# Stepwise changes to an antibody Fv against a tetratricopeptide repeat protein

The target was a bacterial tetratricopeptide repeat protein.

Target sequence: MAIQHLQALELAAQGDWNGAHRLIQNYEDSFACMIHGYLHYVEGDKGNAAYWYQRAGRSVPASSLSEEFDRLYNLAKQI

Starting Fv, numbered sequentially along each chain: VH: EVQLQQSGPDLVKPGASVKISCKTSGYTFTDYQMHWVKQSHGKSLEWIGGIFPKYEITSYNQKFKDKATMTVDKSSSTGYMELRSLTSEDSAVYYCTRFNPLRRPLYKFDYWGQGTLVTVSS VL: DIQMTQTTSSLSASLGDRVTITCSASQGISNYLNWYQQKPDGTVKLLIYYTSNLASGVPSRFSGSGSGTDYSLTISNLEPEDIATYYCQQSYSLPFTFGGGTKLEIK

Here is the predicted structure of the unmutated complex.
């Protein structure tokens, strides 16, 4: 179960946005929603980014994309 | 000024291995990925794979996963690609190139090394 | 894998001409399309990214356009230094793939 979070983040880091999105869109837990929101933020879709972060109970982070990836990746590795 | 400086050309025998270096300067090595591209005679450019030095995340084109191994030395800002079990089909020019996956519209190979010719002959 | 096709492999034109090089993808790539110039000495340079954005230092005579599966690179006033091979490349999904190239020669 937790492996999908790490897999989606690694796909994003590899430049496979479509692979990451295709994987994570199948999951609706809070962490999956944050990753989904992050992917839309990466592509510049601020409306969808806000939607998915809100489903995780959060706002779109004020931090940089690099800082947010680092946060999500470290969380995924802890699971 | 961003520069990617590759090692010189190699003439090698079938069955051997070769390791190509790509020394970088003018940017923070761990903030970008290094990717490798093959250009064979009479063929187009082929993406081999990429490595993200900060996280040591790699991706390989499935075609090359049993042929190529990418590594980095963060202390010298240098990436490497080793090609093993060389055959004449591996004779090509190999490029290192820089990639930043943070913003999807910016996915591009923005700086390239000069290329390294590998010639496999008996 | 997404196949990138440049049906014209070689093109001859005169100095000052407007030249258009085309590229098609085997599926929609949502404008995630880049163009590269390879000089005869093997030097490779990014020209255009995300369909239509000029890379740093690229002359304004280069432009890109397209959508869906069909993309093009235009050189509006051909100069001698434009002798090169031009490659399209999709950044939509892995593996990243390149077109076969279009070699541009001056008559």
């Amino acid at each position: 179960m937790a492996i999908q979070h790490l897999q989606a983040l690694e796909l994003a880091a590899q430049g496979d946005w479509n692979g990451a999105h295709r994987l994570i869109q199948n999951y609706e837990d809070s962490f999956a929603c944050m990753i989904h929101g992050y992917l839309h933020y990466v592509e510049g879709d601020k409306g969808n980014a806000a939607y998915w972060y809100q489903r995780a109970g959060r706002s779109v982070p004020a931090s940089s994309l690099s800082e947010e990836f680092d946060r999500l990746y470290n969380l995924a590795k802890q699971i | 000024e961003v520069q990617l400086q590759q090692s010189g050309p190699d003439l090698v025998k079938p069955g051997a291995s070769v390791k190509i270096s790509c020394k970088t300067s003018g940017y923070t090595f761990t903030d970008y990925q290094m990717h490798w591209v093959k250009q064979s005679h009479g063929k187009s450019l082929e993406w081999i794979g990429g490595i993200f030095p900060k996280y040591e995340i790699t991706s390989y084109n499935q075609k090359f996963k049993d042929k190529a191994t990418m590594t980095v030395d963060k202390s010298s800002s240098t990436g490497y690609m080793e090609l093993r079990s060389l055959t004449s089909e591996d004779s090509a020019v190999y490029y290192c190139t820089r990639f930043n996956p943070l913003r999807r519209p910016l996915y591009k190979f923005d700086y390239w090394g000069q290329g390294t010719l590998v010639t496999v002959s008996s | 894998d997404i196949q990138m096709t440049q049906t014209t492999s070689s093109l001859s034109a005169s100095l000052g001409d407007r030249v258009t090089i085309t590229c098609s993808a085997s599926q929609g790539i949502s404008n995630y399309l880049n163009w590269y110039q390879q000089k005869p000495d093997g030097t490779v340079k990014l020209l255009i990214y995300y369909t239509s954005n000029l890379a740093s230092g690229v002359p304004s005579r280069f432009s890109g356009s397209g959508s869906g599966t069909d993309y093009s690179l235009t050189i509006s006033n051909l100069e001698p230094e434009d002798i090169a091979t031009y490659y399209c490349q999709q950044s939509y999904s892995l593996p990243f793939t390149f077109g076969g190239g279009t070699k541009l020669e001056i008559k």

All structures and outcomes here were predicted by computation, not measured in an assay.

## Step 1: VH S to L at position 59, P to F at 101, R to Y at 104

VH S59 lay against target Q14, and P101 against A13. VH R104 touched target W17, V42 and E43, with hydrogen bonds to N18 and the V42 backbone and a salt bridge to E43. Together, the changes produced a large predicted loss in binding. The variant could not be placed reliably. Y lacks the charge to pair with E43, a plausible but unisolated cause.

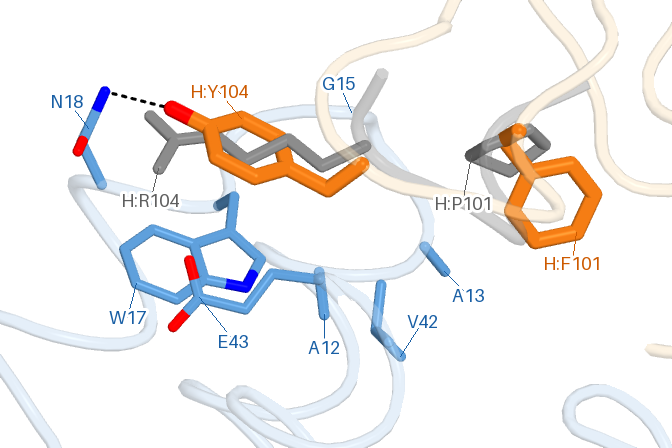
VH R to Y at 104 and P to F at 101 near target A13, W17, V42 and E43, with old side chains gray, new ones orange and target residues blue. The close-ups each come from a single predicted structure, whose polar contacts are dashed; only those that persist from model to model count as bonds in the text.

## Step 2: VH K to R at position 54, L to F at 102, K to Y at 108

VH K54 grazed target D70, L102 touched S66, and K108 made no lasting contact. The variant's predicted affinity came out ahead, and it became the parent sequence. VH R54 formed a salt bridge with target D70 and a hydrogen bond to S66. VH F102 spread over target L65, S66 and F69, a largely hydrophobic patch suited to a ring, while Y108 made no steady contact. Either new set of contacts could have helped.

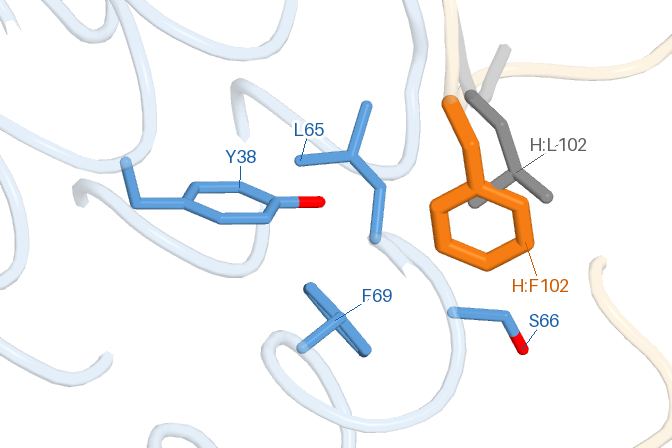
VH L to F at 102 beside target Y38, L65, S66 and F69.

## Step 3: VH R to Q at position 54

VH R54, in CDR-H2, engaged target S66 and D70. In the prediction, Q made the binder far inferior to the parent sequence. It only brushed D70, suggesting that this acidic residue favored a positively charged partner.

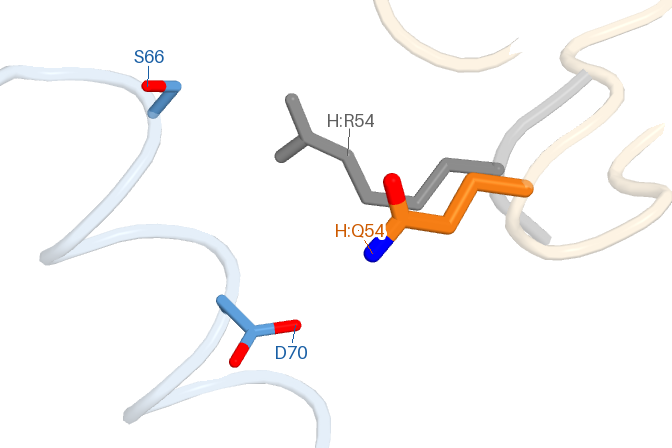
VH R to Q at 54 beside target S66 and D70.

## Step 4: VH S to L at position 59, F to L at 99, F to N at 102

VH S59 touched target Q14, F99 covered G15, and F102 rested on L65, S66 and F69. The changes were a major setback for predicted binding. No dependable binding arrangement emerged. Removing both rings from CDR-H3 may have cost too much nonpolar contact, though L59 could also have contributed.

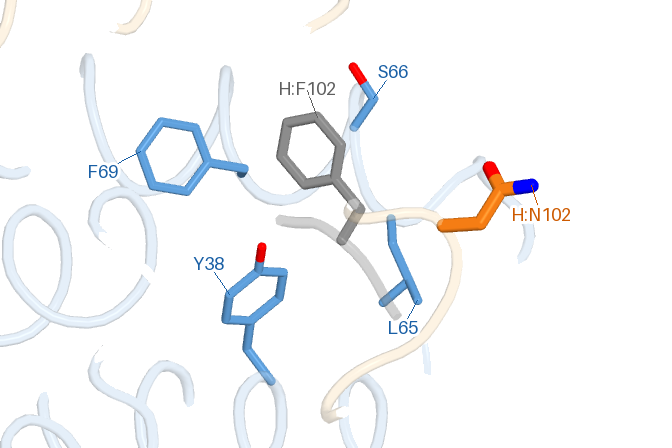
VH F to N at 102, laid onto the earlier design's pose, with target Y38, L65, S66 and F69.

## Step 5: VH R to K at position 54

VH R54 still paired with target D70 and S66. The change appeared inconsequential for predicted binding, and R stayed. K kept the salt bridge without the S66 hydrogen bond. Alongside step 3, this suggested that charge mattered most here, and that the gain in step 2 came from position 102 or 108.

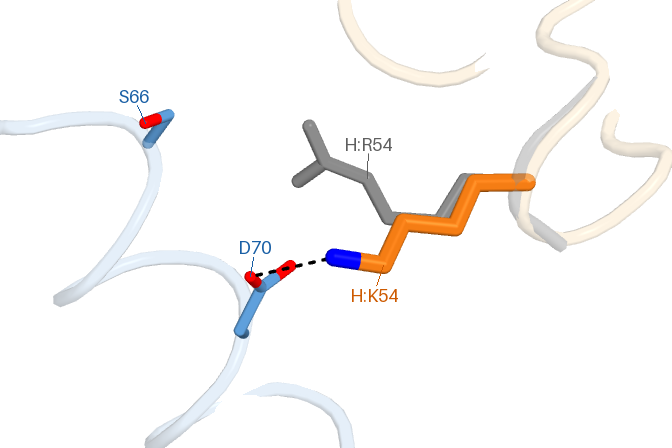
VH R to K at 54 beside target S66 and D70.

## Step 6: VH F to Q at position 99, F to Y at 102, R to Y at 104

VH F99 covered target G15, F102 the L65 patch, and R104 the site around E43. Introduced into the parent sequence, the changes produced a steep loss in computed binding. The complex was too uncertain to read. Y102 kept a ring, so losing F99 or the charge of R104 seemed the likelier cause.

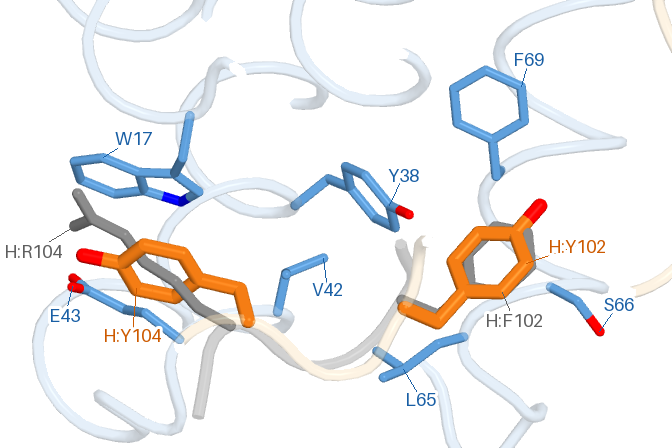
VH R to Y at 104 and F to Y at 102 with target W17, V42, E43, L65 and F69.

## Step 7: VH I to L at position 57, F to L at 102

VH I57 contacted target E10, Q14 and Y73, and F102 contacted L65, S66 and F69. The variant's modelled affinity came out behind. VH L57 retained only target E10, L102 no longer reached F69, and R54 lost its contacts. Side-chain shape apparently mattered, since both replacements were still hydrophobic.

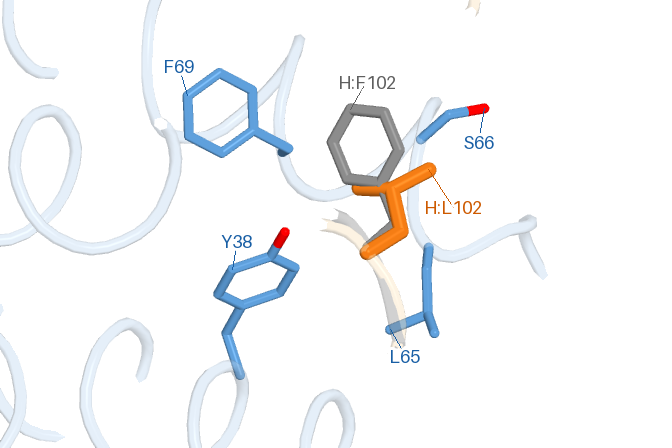
VH F to L at 102 beside target Y38, L65, S66 and F69.

## Step 8: VH F to L at position 102, VL Y to Q at 92

VH F102 covered the target's L65 patch. VL Y92 leaned on target N18 and hydrogen-bonded to it through the backbone. The pair was predicted to make the binder inferior to the parent sequence. VL Q92 kept only the backbone bond, VH L102 touched only target S66, and VH R54 disengaged again. Both rings probably supplied useful surface.

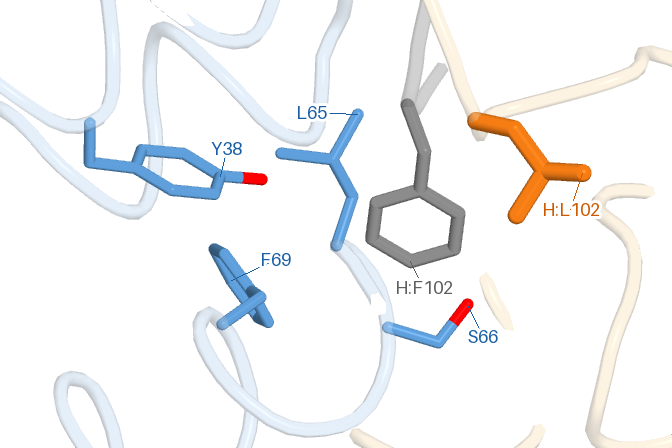
VH F to L at 102 with target Y38, L65, S66 and F69.

## Step 9: VH E to D at position 56, P to K at 105

VH E56 had no steady contact, and P105 skimmed target V42 and E43. The pair was an improvement for predicted binding and was carried forward. VH D56 stayed clear of the target, and K105 only grazed E43. VH Y55 gained contact with target D70, while R54 lost its contacts. These shifts did not explain the gain, although a positive charge near E43 may have helped.

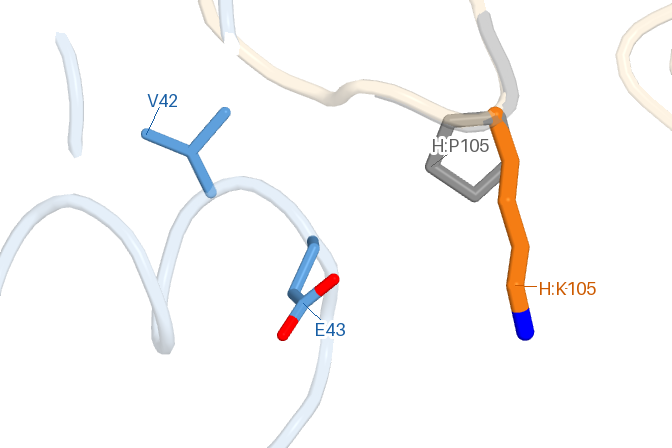
VH P to K at 105 beside target V42 and E43.

## Step 10: VH R to K at position 54, Y to I at 55, F to L at 102

VH R54 now had no steady partner. VH Y55 lay against target F69, D70 and Y73 and hydrogen-bonded to D70, while F102 covered the L65 patch. The changes appeared strongly detrimental to predicted binding. VH K54 formed a salt bridge with target D70, but I55 lost the hydrogen bond and L102 lost F69. Since K54 had been tolerated earlier, the missing aromatic side chains were the likelier cause.

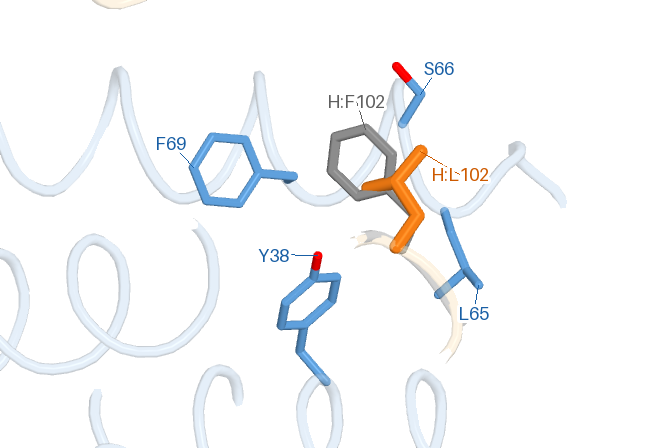
VH F to L at 102 near target Y38, L65, S66 and F69.

## Step 11: VH Q to V at position 33, Y to N at 107

VH Q33 hydrogen-bonded to the backbone of target A13, and Y107 covered G15. The changes produced no net change in predicted binding and were not kept. VH V33 barely reached target A13 and Q14, N107 only skimmed G15, and R54 regained S66 and D70. Either both changes were neutral or their effects cancelled.

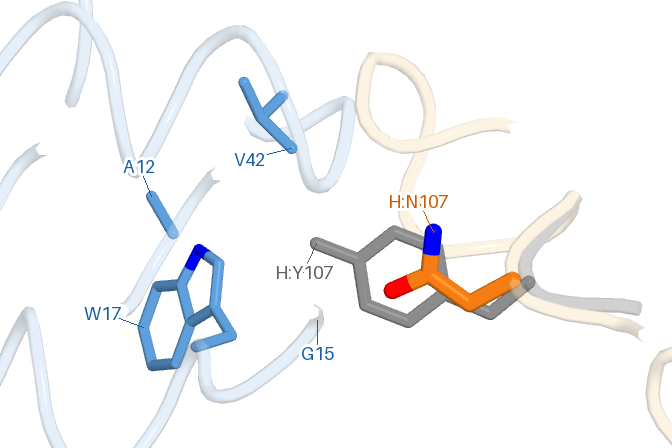
VH Y to N at 107 with target A12, G15, W17 and V42.

## Step 12: VH Y to I at position 55, F to D at 102, R to I at 104

VH Y55 bonded to target D70, F102 covered L65 and F69, and R104 paired with E43. The variant's predicted affinity came out far behind. Its placement on the target was unreliable. The changes removed partners for two target acids and put a charge at a hydrophobic patch, and any of these could have hurt.

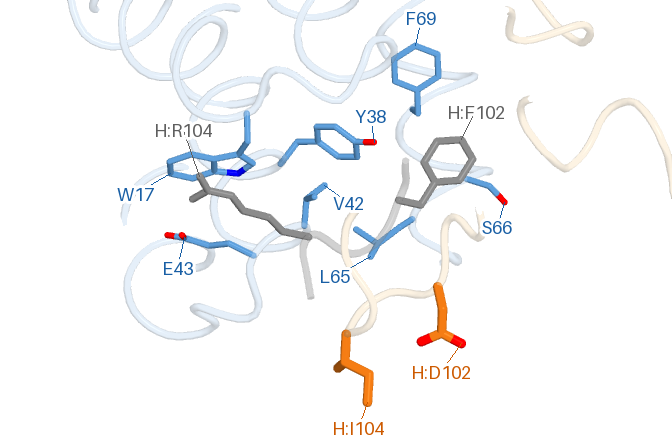
VH R to I at 104 and F to D at 102, laid onto the earlier design's pose, with target W17, V42, E43, L65 and F69.

## Step 13: VH Q to V at position 33

VH Q33, in CDR-H1, bonded to the target's A13 backbone. V alone was predicted to make the binder superior, giving a new parent sequence. It only brushed target A13 and Q14, but VH F52 gained F69, and R54 regained S66 and D70, while a few other contacts faded. The smaller side chain may have let CDR-H2 settle differently. By comparison, N107 had probably cancelled this benefit in step 11.

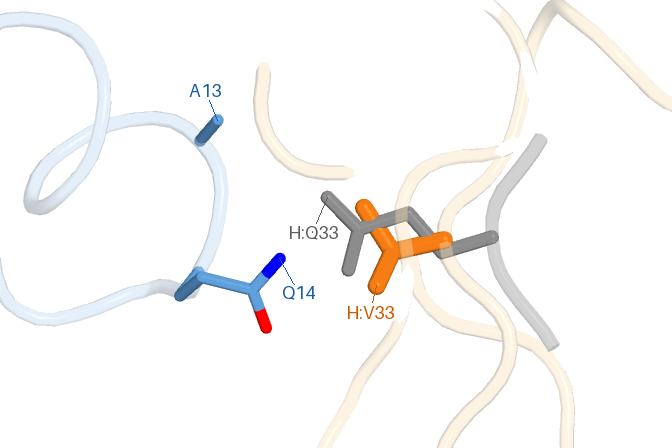
VH Q to V at 33 beside target A13 and Q14.

## Step 14: VH G to Y at position 50

VH G50 barely reached target Q14. The change was a severe setback for predicted binding. VH Y50 touched target A13 and Q14 and hydrogen-bonded to the Q14 backbone, but F52 lost F69, and R54 lost its S66 bond and its packing against D70. The bulky ring probably displaced its neighbors, outweighing its own contacts.

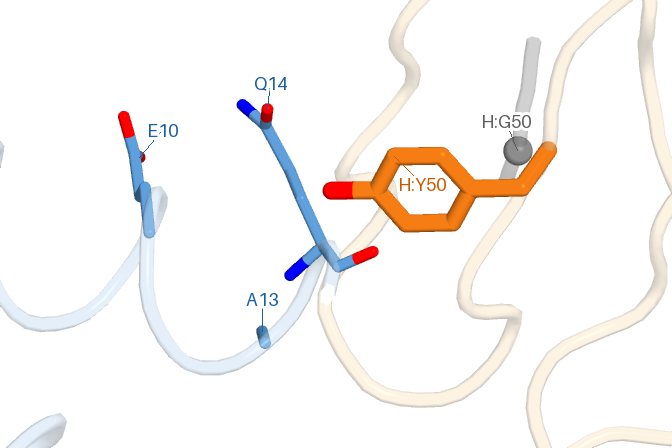
VH G to Y at 50 with target E10, A13 and Q14.

## Step 15: VH V to G at position 33, S to I at 59, VL S to R at 93

VH V33 grazed target A13 and Q14, VH S59 touched Q14, and VL S93 skimmed N18. The changes appeared highly detrimental to computed binding. VH G33 had no steady contact, while I59 and VL R93 kept their predecessors' contacts, and VL L94 lost target Q14. These small shifts did not account for the drop, though I59 may have crowded Q14.

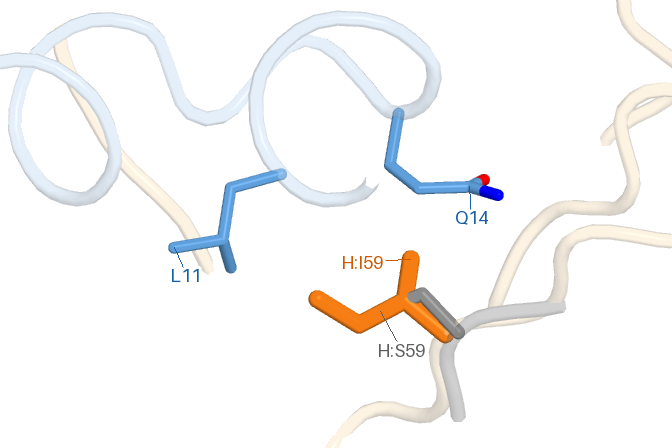
VH S to I at 59 beside target L11 and Q14.

## Step 16: VH V to Y at position 33, F to N at 102, R to Y at 104

VH V33 sat near target A13, F102 on the L65 patch, and R104 against W17, V42 and E43. The changes produced a large predicted loss in binding. No trustworthy complex was obtained, as in every variant that replaced R104, although that residue was never changed alone.

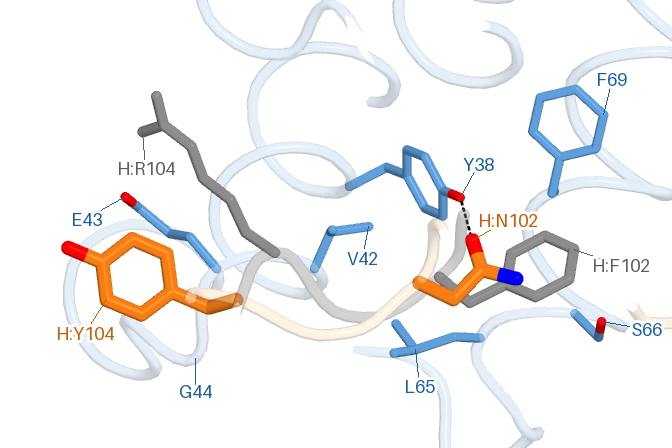
VH R to Y at 104 and F to N at 102 with target V42, E43, L65, S66 and F69.

## What the predictions favor against this target

The best design came from step 13 and carried VH V33, R54, D56, F102, K105 and Y108. It had a confidently modelled interface and was predicted to bind far better than the starting Fv.

Final sequence: VH: EVQLQQSGPDLVKPGASVKISCKTSGYTFTDYVMHWVKQSHGKSLEWIGGIFPRYDITSYNQKFKDKATMTVDKSSSTGYMELRSLTSEDSAVYYCTRFNPFRRKLYYFDYWGQGTLVTVSS VL: DIQMTQTTSSLSASLGDRVTITCSASQGISNYLNWYQQKPDGTVKLLIYYTSNLASGVPSRFSGSGSGTDYSLTISNLEPEDIATYYCQQSYSLPFTFGGGTKLEIK

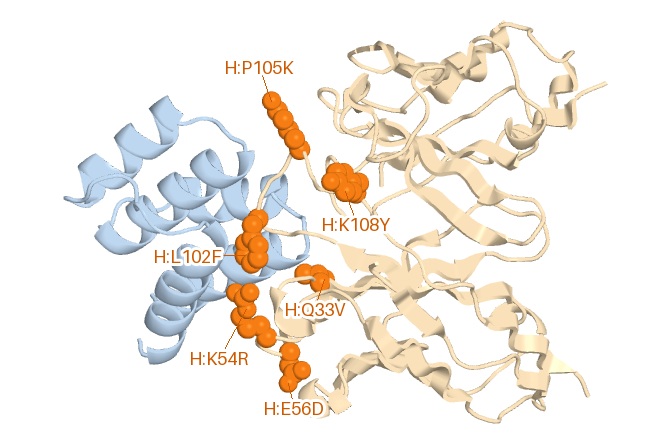
The final complex, with the target pale blue, the binder pale orange and side chains that differ from the start as orange spheres.

The predictions favored positive partners for two target acids: R or K at VH 54 near D70, and R at VH 104 for E43, where it also reached W17, N18 and V42. They favored aromatic cover elsewhere: VH F102 on target L65, S66 and F69, VH Y55 on F69 and Y73 with a bond to D70, VH F99 and Y107 over G15, and VL Y92 against N18. Support for R104 and these rings came from combined changes, so their individual contributions remained uncertain.

Near target A13 and Q14, compact side chains fared best: VH V33, G50 and S59, with I57 alongside. The predictions argued against adding bulk there, removing the charge at VH 54 or 104, or trading the interface rings for smaller side chains.